Tuning a minibinder against a DUF4232 protein

A lysine sits on one strand of the target, offering a positive charge at its tip and a greasy stem to pack against. It belongs to a DUF4232 domain-containing protein from Arthrobacter, here paired with a 65-residue minibinder.

Target sequence: MALANALGGAGKAGPAAQDAGAAVQTSSATASTPSATQPADKPTPLASSVCDESGIKVSGSVDKPSYDAGADPKLTLRVTNTGQAPCDINVGTSQMEFKITSGNDVIFNSRDCQSGSTDLVKNLKPGASETANFTWLRNRSTPGCTKVAATPGAGTYVFVTTLGKWSSEKVVFTLK

Starting binder: PETYRFPDFEQLEVEKGDDGYRLTRTIRLSDGSEQTIEQEFDDDDEDSEEELERLVRQIIDQYAN

Predicted starting complex, target first:
Amino acid sequence: MALANALGGAGKAGPAAQDAGAAVQTSSATASTPSATQPADKPTPLASSVCDESGIKVSGSVDKPSYDAGADPKLTLRVTNTGQAPCDINVGTSQMEFKITSGNDVIFNSRDCQSGSTDLVKNLKPGASETANFTWLRNRSTPGCTKVAATPGAGTYVFVTTLGKWSSEKVVFTLK
Amino acid sequence: PETYRFPDFEQLEVEKGDDGYRLTRTIRLSDGSEQTIEQEFDDDDEDSEEELERLVRQIIDQYAN
């Protein structure tokens, strides 16, 4: 069962592999052409480094440019490693924000009613992307999660998504 | 696609597809309603099930703490 170790050190059944995250360190003996070529003092685990700010791009998208009444927009956050080395980045829900505005009005912010979140640190290879999808229910939200009965009307809206310190460019869409 | 459910974490579902992993989580809002978020991870490694287990372990460890 490949997923037996997902439940921590107890090793309970579940989606877990025995060797999850195994970084294989290779020691090499180099006796044939050694001019102090490789002081193999010890195998070093693959070092992970936090993604540099300039090496990450966050982008947003919506699944349609316009939505009929009753159709809910699907919002997408995509994060891409635009650098040349793998790096670690927190792609958990603790870092995410899906924000919709109309003019100066903040219509919806996914953080307003979020009652829990997780961190999820991923080693992101050069050129690799990760995505998160959020279906907006065409509702309004307020800080502190006060219930709002009014729903957004027909019009033009702007979506911006944020992952940690990175934000997307504006994405425009319409509601009918 | 392989779908994994966790009895102790009913709010968590993981699916392994051809292109990588999809983690689906149910977010309980402060007003008692629920919202679902899906996170997709592209994956081209040869040990995709092991990477999936590592990601699930990270999530479960956070809820256990």

The binder's fourth strand pairs, backbone to backbone, with target Thr131 and Asn133. Its helix lies along the target from Thr118 to that lysine, Lys122, while its third strand and the following loop meet target Cys113 and Ser115. All structures and binding effects here are computed predictions, not experimental findings.

Each variant makes one swap in the incumbent, the best design so far.

1. Q: V56M lengthens Val56, a binder helix residue with no regular contact with the target. Is this variant a weaker or stronger partner? A: Weaker, the prediction says. The model cannot place the variant with confidence. Methionine may disturb the binder's own packing, though no target contact explains the result.

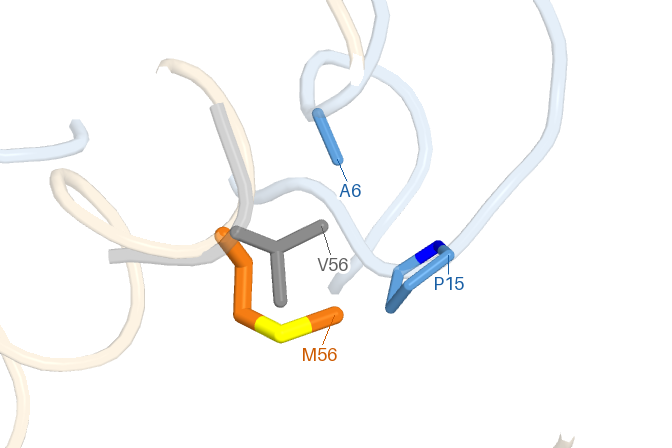
V56M near target Ala6 and Pro15, with the old side chain in gray, the new one in orange and target residues in blue. Dashes in these pictures mark polar contacts in a single prediction; the text follows the consensus of the predictions, so the two can differ.

2. Q: Glu51, on the binder helix, forms a salt bridge with target Lys122. How does E51M affect the bound state? A: It is predicted to be destabilised. No reliable binding arrangement emerges. Methionine is similarly long but uncharged, so losing the salt bridge is the likely cause.

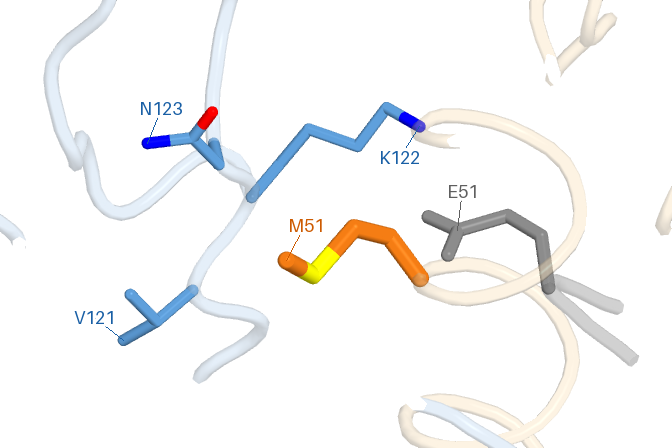
E51M with target Val121, Lys122 and Asn123.

3. Q: Phe6, on the binder's first strand, has no consistent target contact. Up, down or flat: binding after F6N? A: Down, as modelled. The binder's placement becomes uncertain. Trading an aromatic ring for a small polar amide could loosen its fold, but the contacts leave the cause open.

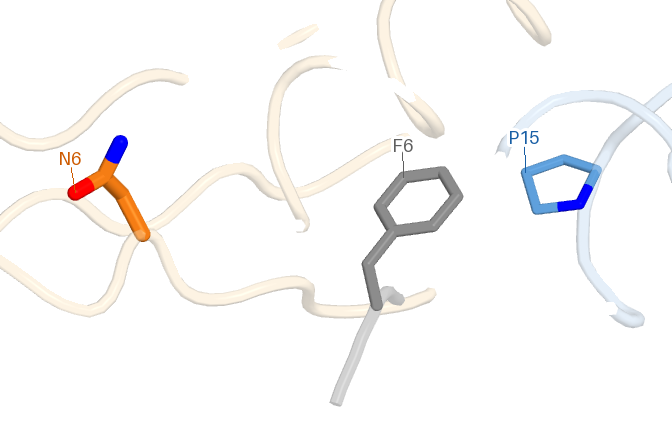
F6N with target Pro15.

4. Q: Binder Ile37, on the pairing strand, rests against target Thr93. What is the binding outcome of I37K? A: Impaired binding is predicted, with no dependable picture of the complex. Isoleucine is branched, nonpolar and well suited to strands, whereas lysine probably brings a charge into a spot that is poorly exposed to water.

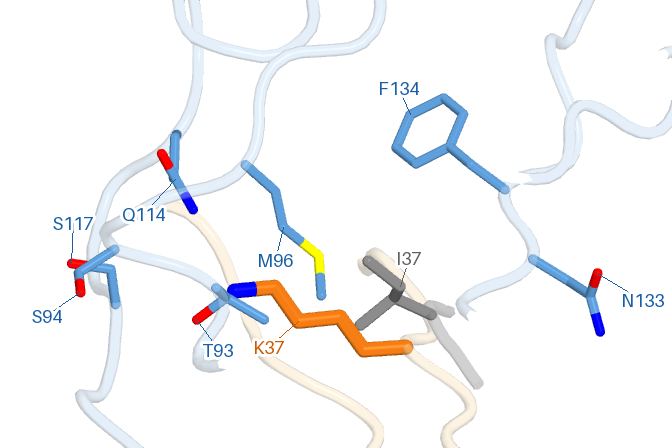
I37K among target residues including Thr93, Met96 and Phe134.

5. Q: Gln58 of the binder helix lies against target Leu120 and hydrogen bonds to the backbone of Val121. Does Q58Y make a weaker or stronger partner? A: Weaker, by the model's estimate, and it has no convincing pose. A rigid tyrosine ring probably cannot reproduce the hydrogen bond made by the slimmer, more flexible glutamine.

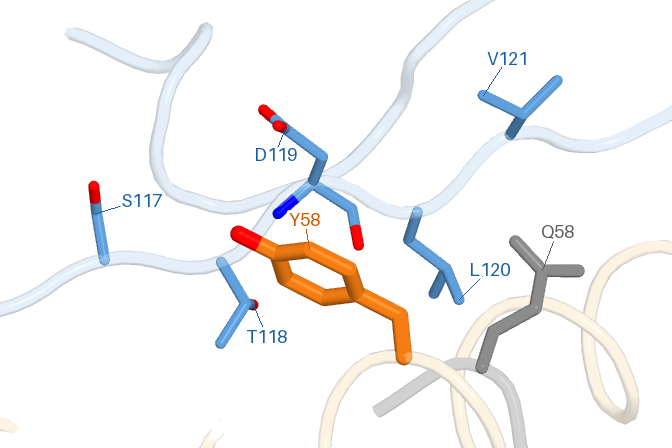
Q58Y beside the target stretch from Ser117 to Val121.

6. Q: Binder Glu53, also on the helix, touches Leu3 near the start of the target chain. What does E53M do to the bound state? A: It is essentially unaltered in the prediction, so the starting design stays the incumbent. Met53 makes no lasting target contact, which suggests that touching Leu3 contributes little.

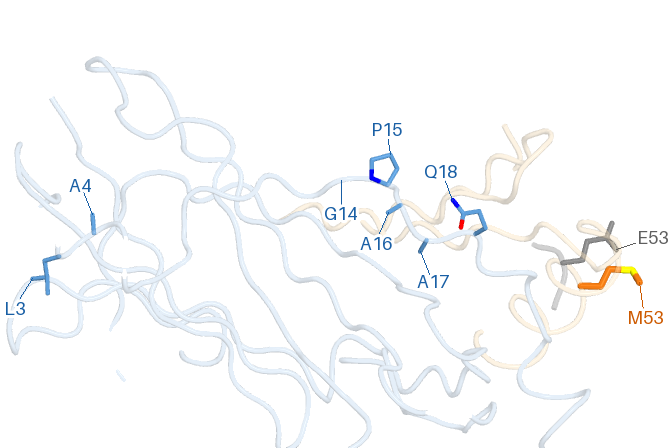
E53M with target Leu3, Ala4 and Gly14 through Gln18.

7. Q: R57Q removes the charge of binder Arg57, a helix residue with no stable target contact. Is binding up, down or flat? A: Predicted binding is down. The variant fails to settle into a trustworthy pose. Arginine may help balance the acidic residues of its own helix, but the interface offers no explanation.

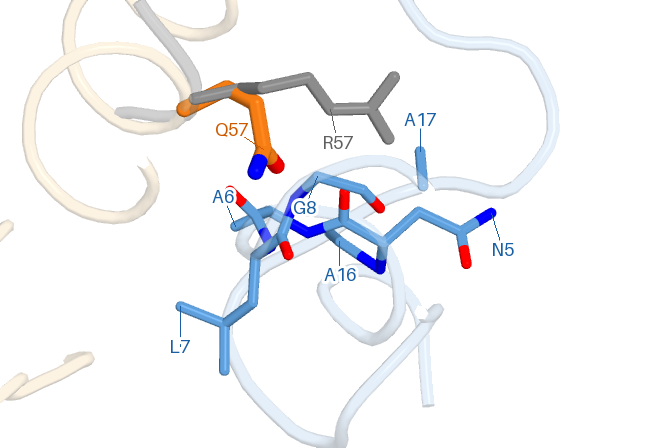
R57Q with target Asn5 through Gly8, Ala16 and Ala17.

8. Q: Near the end of the binder helix, Gln62 contacts target Thr118 and Asp119 and hydrogen bonds to the latter's backbone. How would you characterise binding after Q62Y? A: Impaired, according to the model, with the bound geometry left in doubt. As at position 58, a bulky ring seems a poor substitute for an amide that reaches the target backbone.

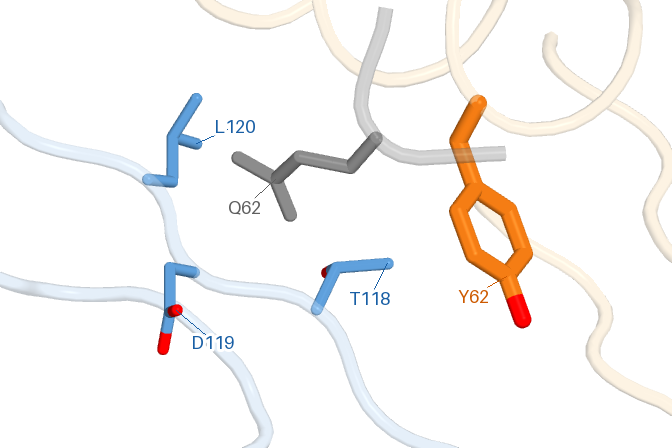
Q62Y with target Thr118, Asp119 and Leu120.

9. Q: E51K reverses the charge of binder Glu51, the salt bridge partner of target Lys122. Is the variant a weaker or stronger partner? A: It is expected to be weaker. No well-defined complex results. Two lysines would repel, although the earlier methionine result suggests that simply losing the negative charge is enough to hurt.

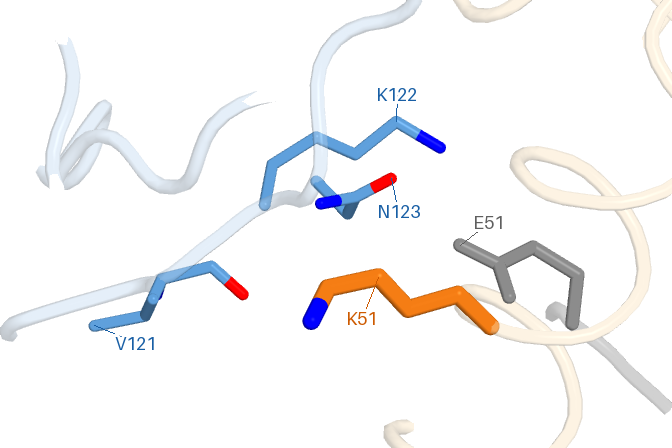
E51K with target Val121, Lys122 and Asn123.

10. Q: Leu29, on the binder's third strand, nestles against target Cys113. What is the impact of L29F on the bound state? A: The modelled bound state is destabilised. The binder can no longer be positioned reliably. Both side chains are hydrophobic, so the ring's greater size or flat shape is the more likely problem.

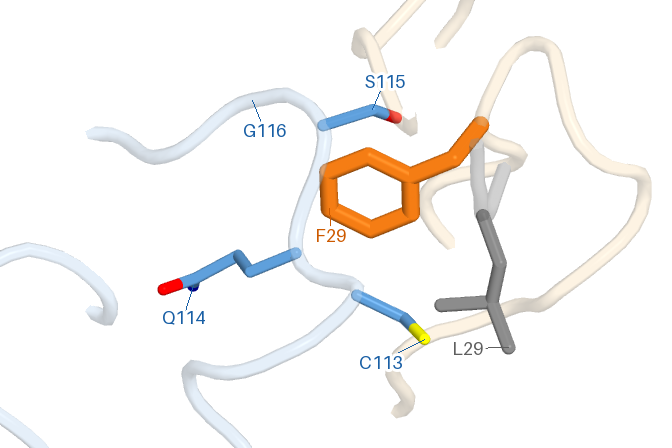
L29F beside target Cys113 through Gly116.

11. Q: S33A removes the hydroxyl from Ser33, which sits on the binder's fourth strand without a persistent target contact. Up, down or flat? A: Predicted binding is up by a wide margin, and this variant becomes the incumbent. Ala33 does not engage the target either, but the pose shifts and binder Leu55 now leans on target Lys122. The benefit may come indirectly from this reseating, though how alanine prompts it is unclear.

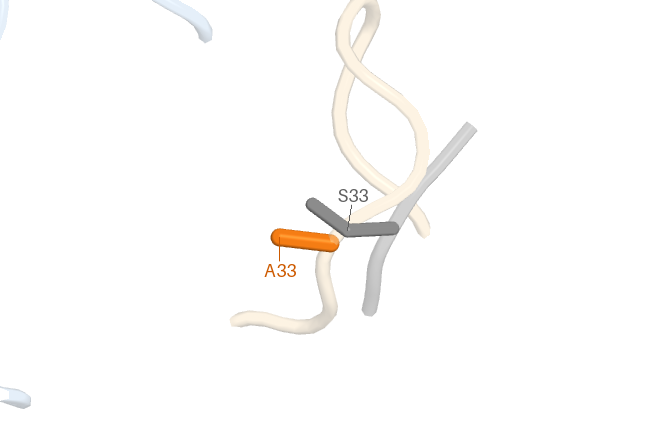
S33A, with no target residue near enough to draw.

12. Q: In the new incumbent, binder Glu51 still forms its salt bridge with target Lys122. What is the binding outcome of E51N? A: Severely impaired binding is predicted, and confidence in the pose is lost. Asparagine is polar but shorter and neutral, so an ability to hydrogen bond apparently cannot replace glutamate's reach and charge.

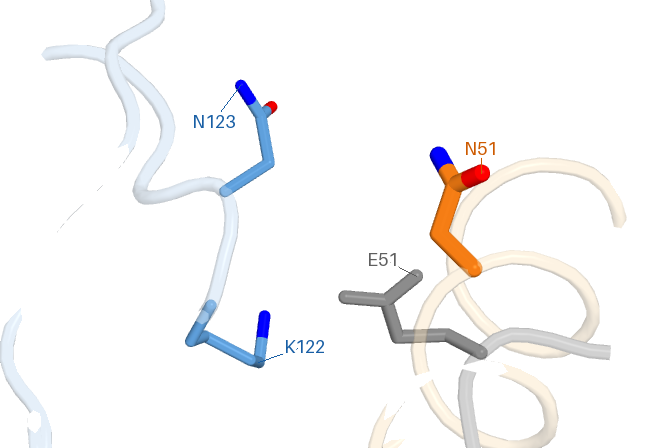
E51N with target Lys122 and Asn123.

13. Q: Arg54, on the incumbent's helix, hydrogen bonds to the backbone of target Val121. Does R54E give a weaker or stronger partner? A: Apparently neither, as computed, and the swap is not kept. Glu54 has no regular target contact. The lost bond seems dispensable, perhaps because a long, flexible arginine gains little from being pinned down.

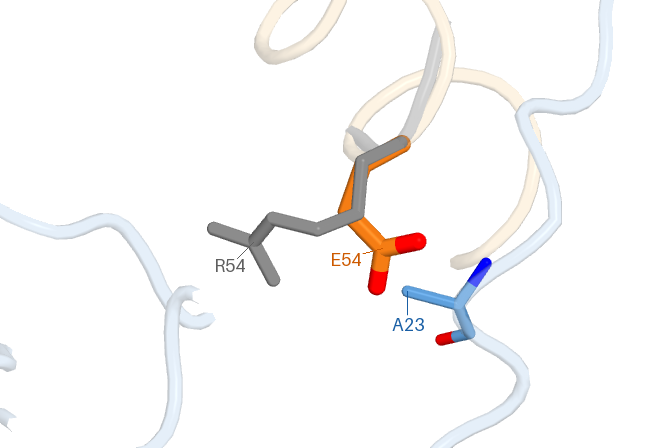
R54E with target Ala23.

14. Q: E51A trims binder Glu51 to a methyl group, removing the carboxylate that pairs with target Lys122. How does the bound state respond? A: It is greatly destabilised in the model, which finds no secure placement. Methionine, lysine, asparagine and alanine differ widely, yet all do worse here, pointing to the missing negative charge as the common cause.

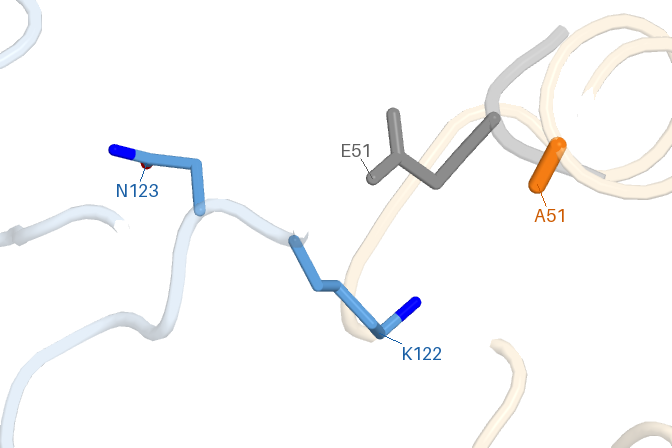
E51A with target Lys122 and Asn123.

15. Q: Phe9, on the binder's second strand, makes no sustained contact with the target. Is binding up, down or flat after F9R? A: Sharply up in the prediction, making F9R/S33A the incumbent. Arg9 also stays clear of the target, and binder Arg25 stops packing against target Thr93, so the contacts do not explain the gain. Arginine might suit the surface of this very acidic binder better than a hydrophobic ring does.

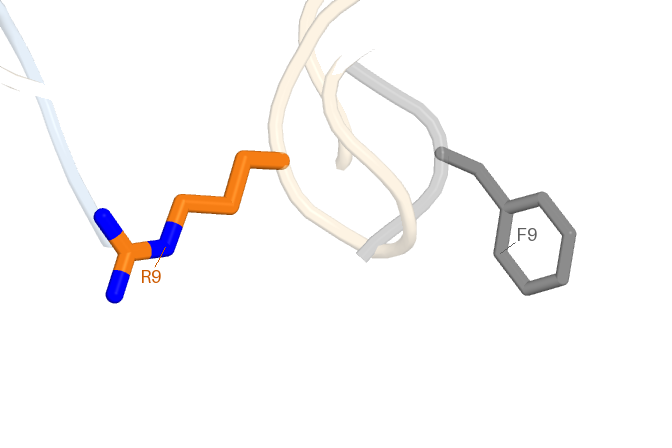
F9R, with no target residue within drawing range.

16. Q: Binder Thr36, on the pairing strand, only grazes target Asn133, Phe134 and Thr135. How would you characterise binding after T36V? A: Roughly unchanged, as modelled, so the incumbent stands. The similarly shaped valine brushes the same residues. Binder Gln35 gains a hydrogen bond to the backbone of target Ser110 while binder Ile37 loses contact with Phe134, changes that may offset each other.

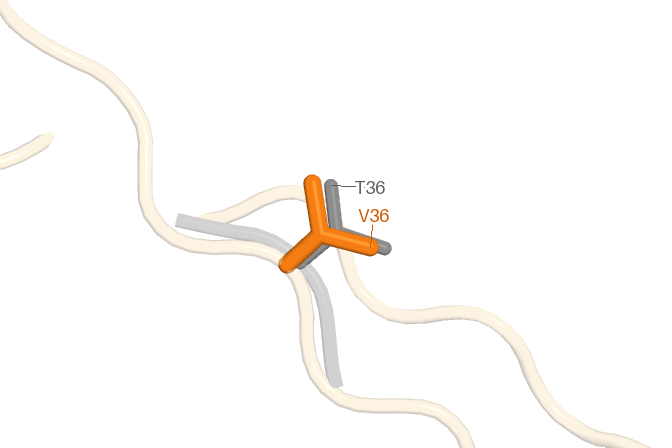
T36V, with no target residue close enough to show.

17. Q: Tyr63, at the end of the binder helix, lies against target Thr118. Is the Y63S variant a weaker or stronger partner? A: Far weaker, the model predicts. Ser63 hardly reaches Thr118. Serine keeps a hydroxyl but lacks the ring, so tyrosine's broad packing surface is probably what matters.

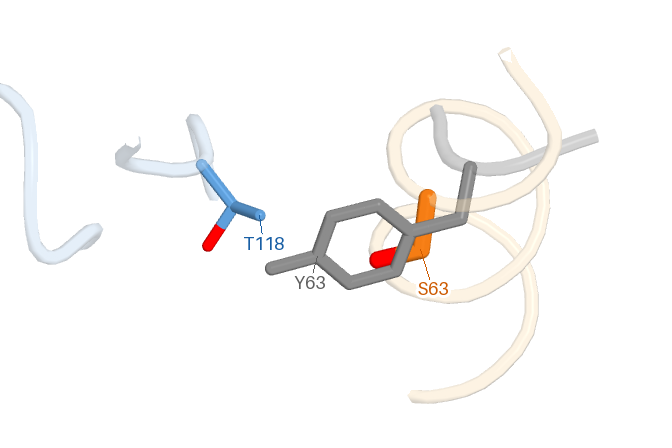
Y63S with target Thr118.

18. Q: D47N neutralises Asp47, a binder loop residue with no settled target contact. What happens to the bound state? A: It is predicted to be about the same, and the swap is not carried forward. Asn47 likewise finds no partner on the target, so this charge appears to matter little.

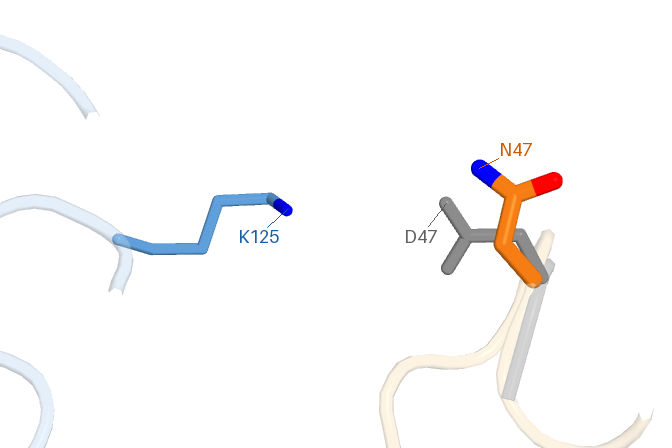
D47N with target Lys125.

The best design overall is F9R/S33A, predicted to be far better than the start and modelled with a confident interface.

Final binder: PETYRFPDREQLEVEKGDDGYRLTRTIRLSDGAEQTIEQEFDDDDEDSEEELERLVRQIIDQYAN

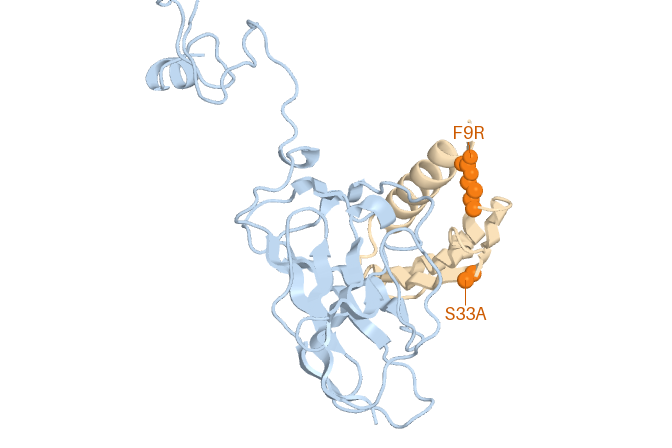
The whole final complex, with the target in pale blue, the binder in pale orange and the F9R/S33A side chains as orange spheres.

What does this target want? The predictions favor a binder that pairs a strand with it and lays a helix alongside. Binder Glu38 and Glu40 make backbone hydrogen bonds to target Asn133 and Thr131, and nonpolar Ile37 covers target Met96 and Phe134. Further along the site, binder Arg28 and Ser30 hydrogen bond to target Ser115 and Cys113, and leucine is preferred to phenylalanine at binder position 29.

On the helix, the clearest preference is for glutamate at position 51, facing target Lys122. In the final model, binder Asp43 also forms a salt bridge with that lysine, while Phe41 and Leu55 pack against it. Binder Leu55 and Ile59 give target Leu120 a hydrophobic surface, glutamines at 58 and 62 reach the target backbone, and Tyr63 supplies a ring for target Thr118.

The predictions argue against removing the charge at binder position 51, putting lysine at 37, substituting tyrosine for either glutamine or shrinking Tyr63. Positions 36, 47, 53 and 54 tolerate the swaps tried. Residues without steady target contacts matter too: the model favors keeping binder Phe6, Val56 and Arg57, and its large gains come from alanine at 33 and arginine at 9.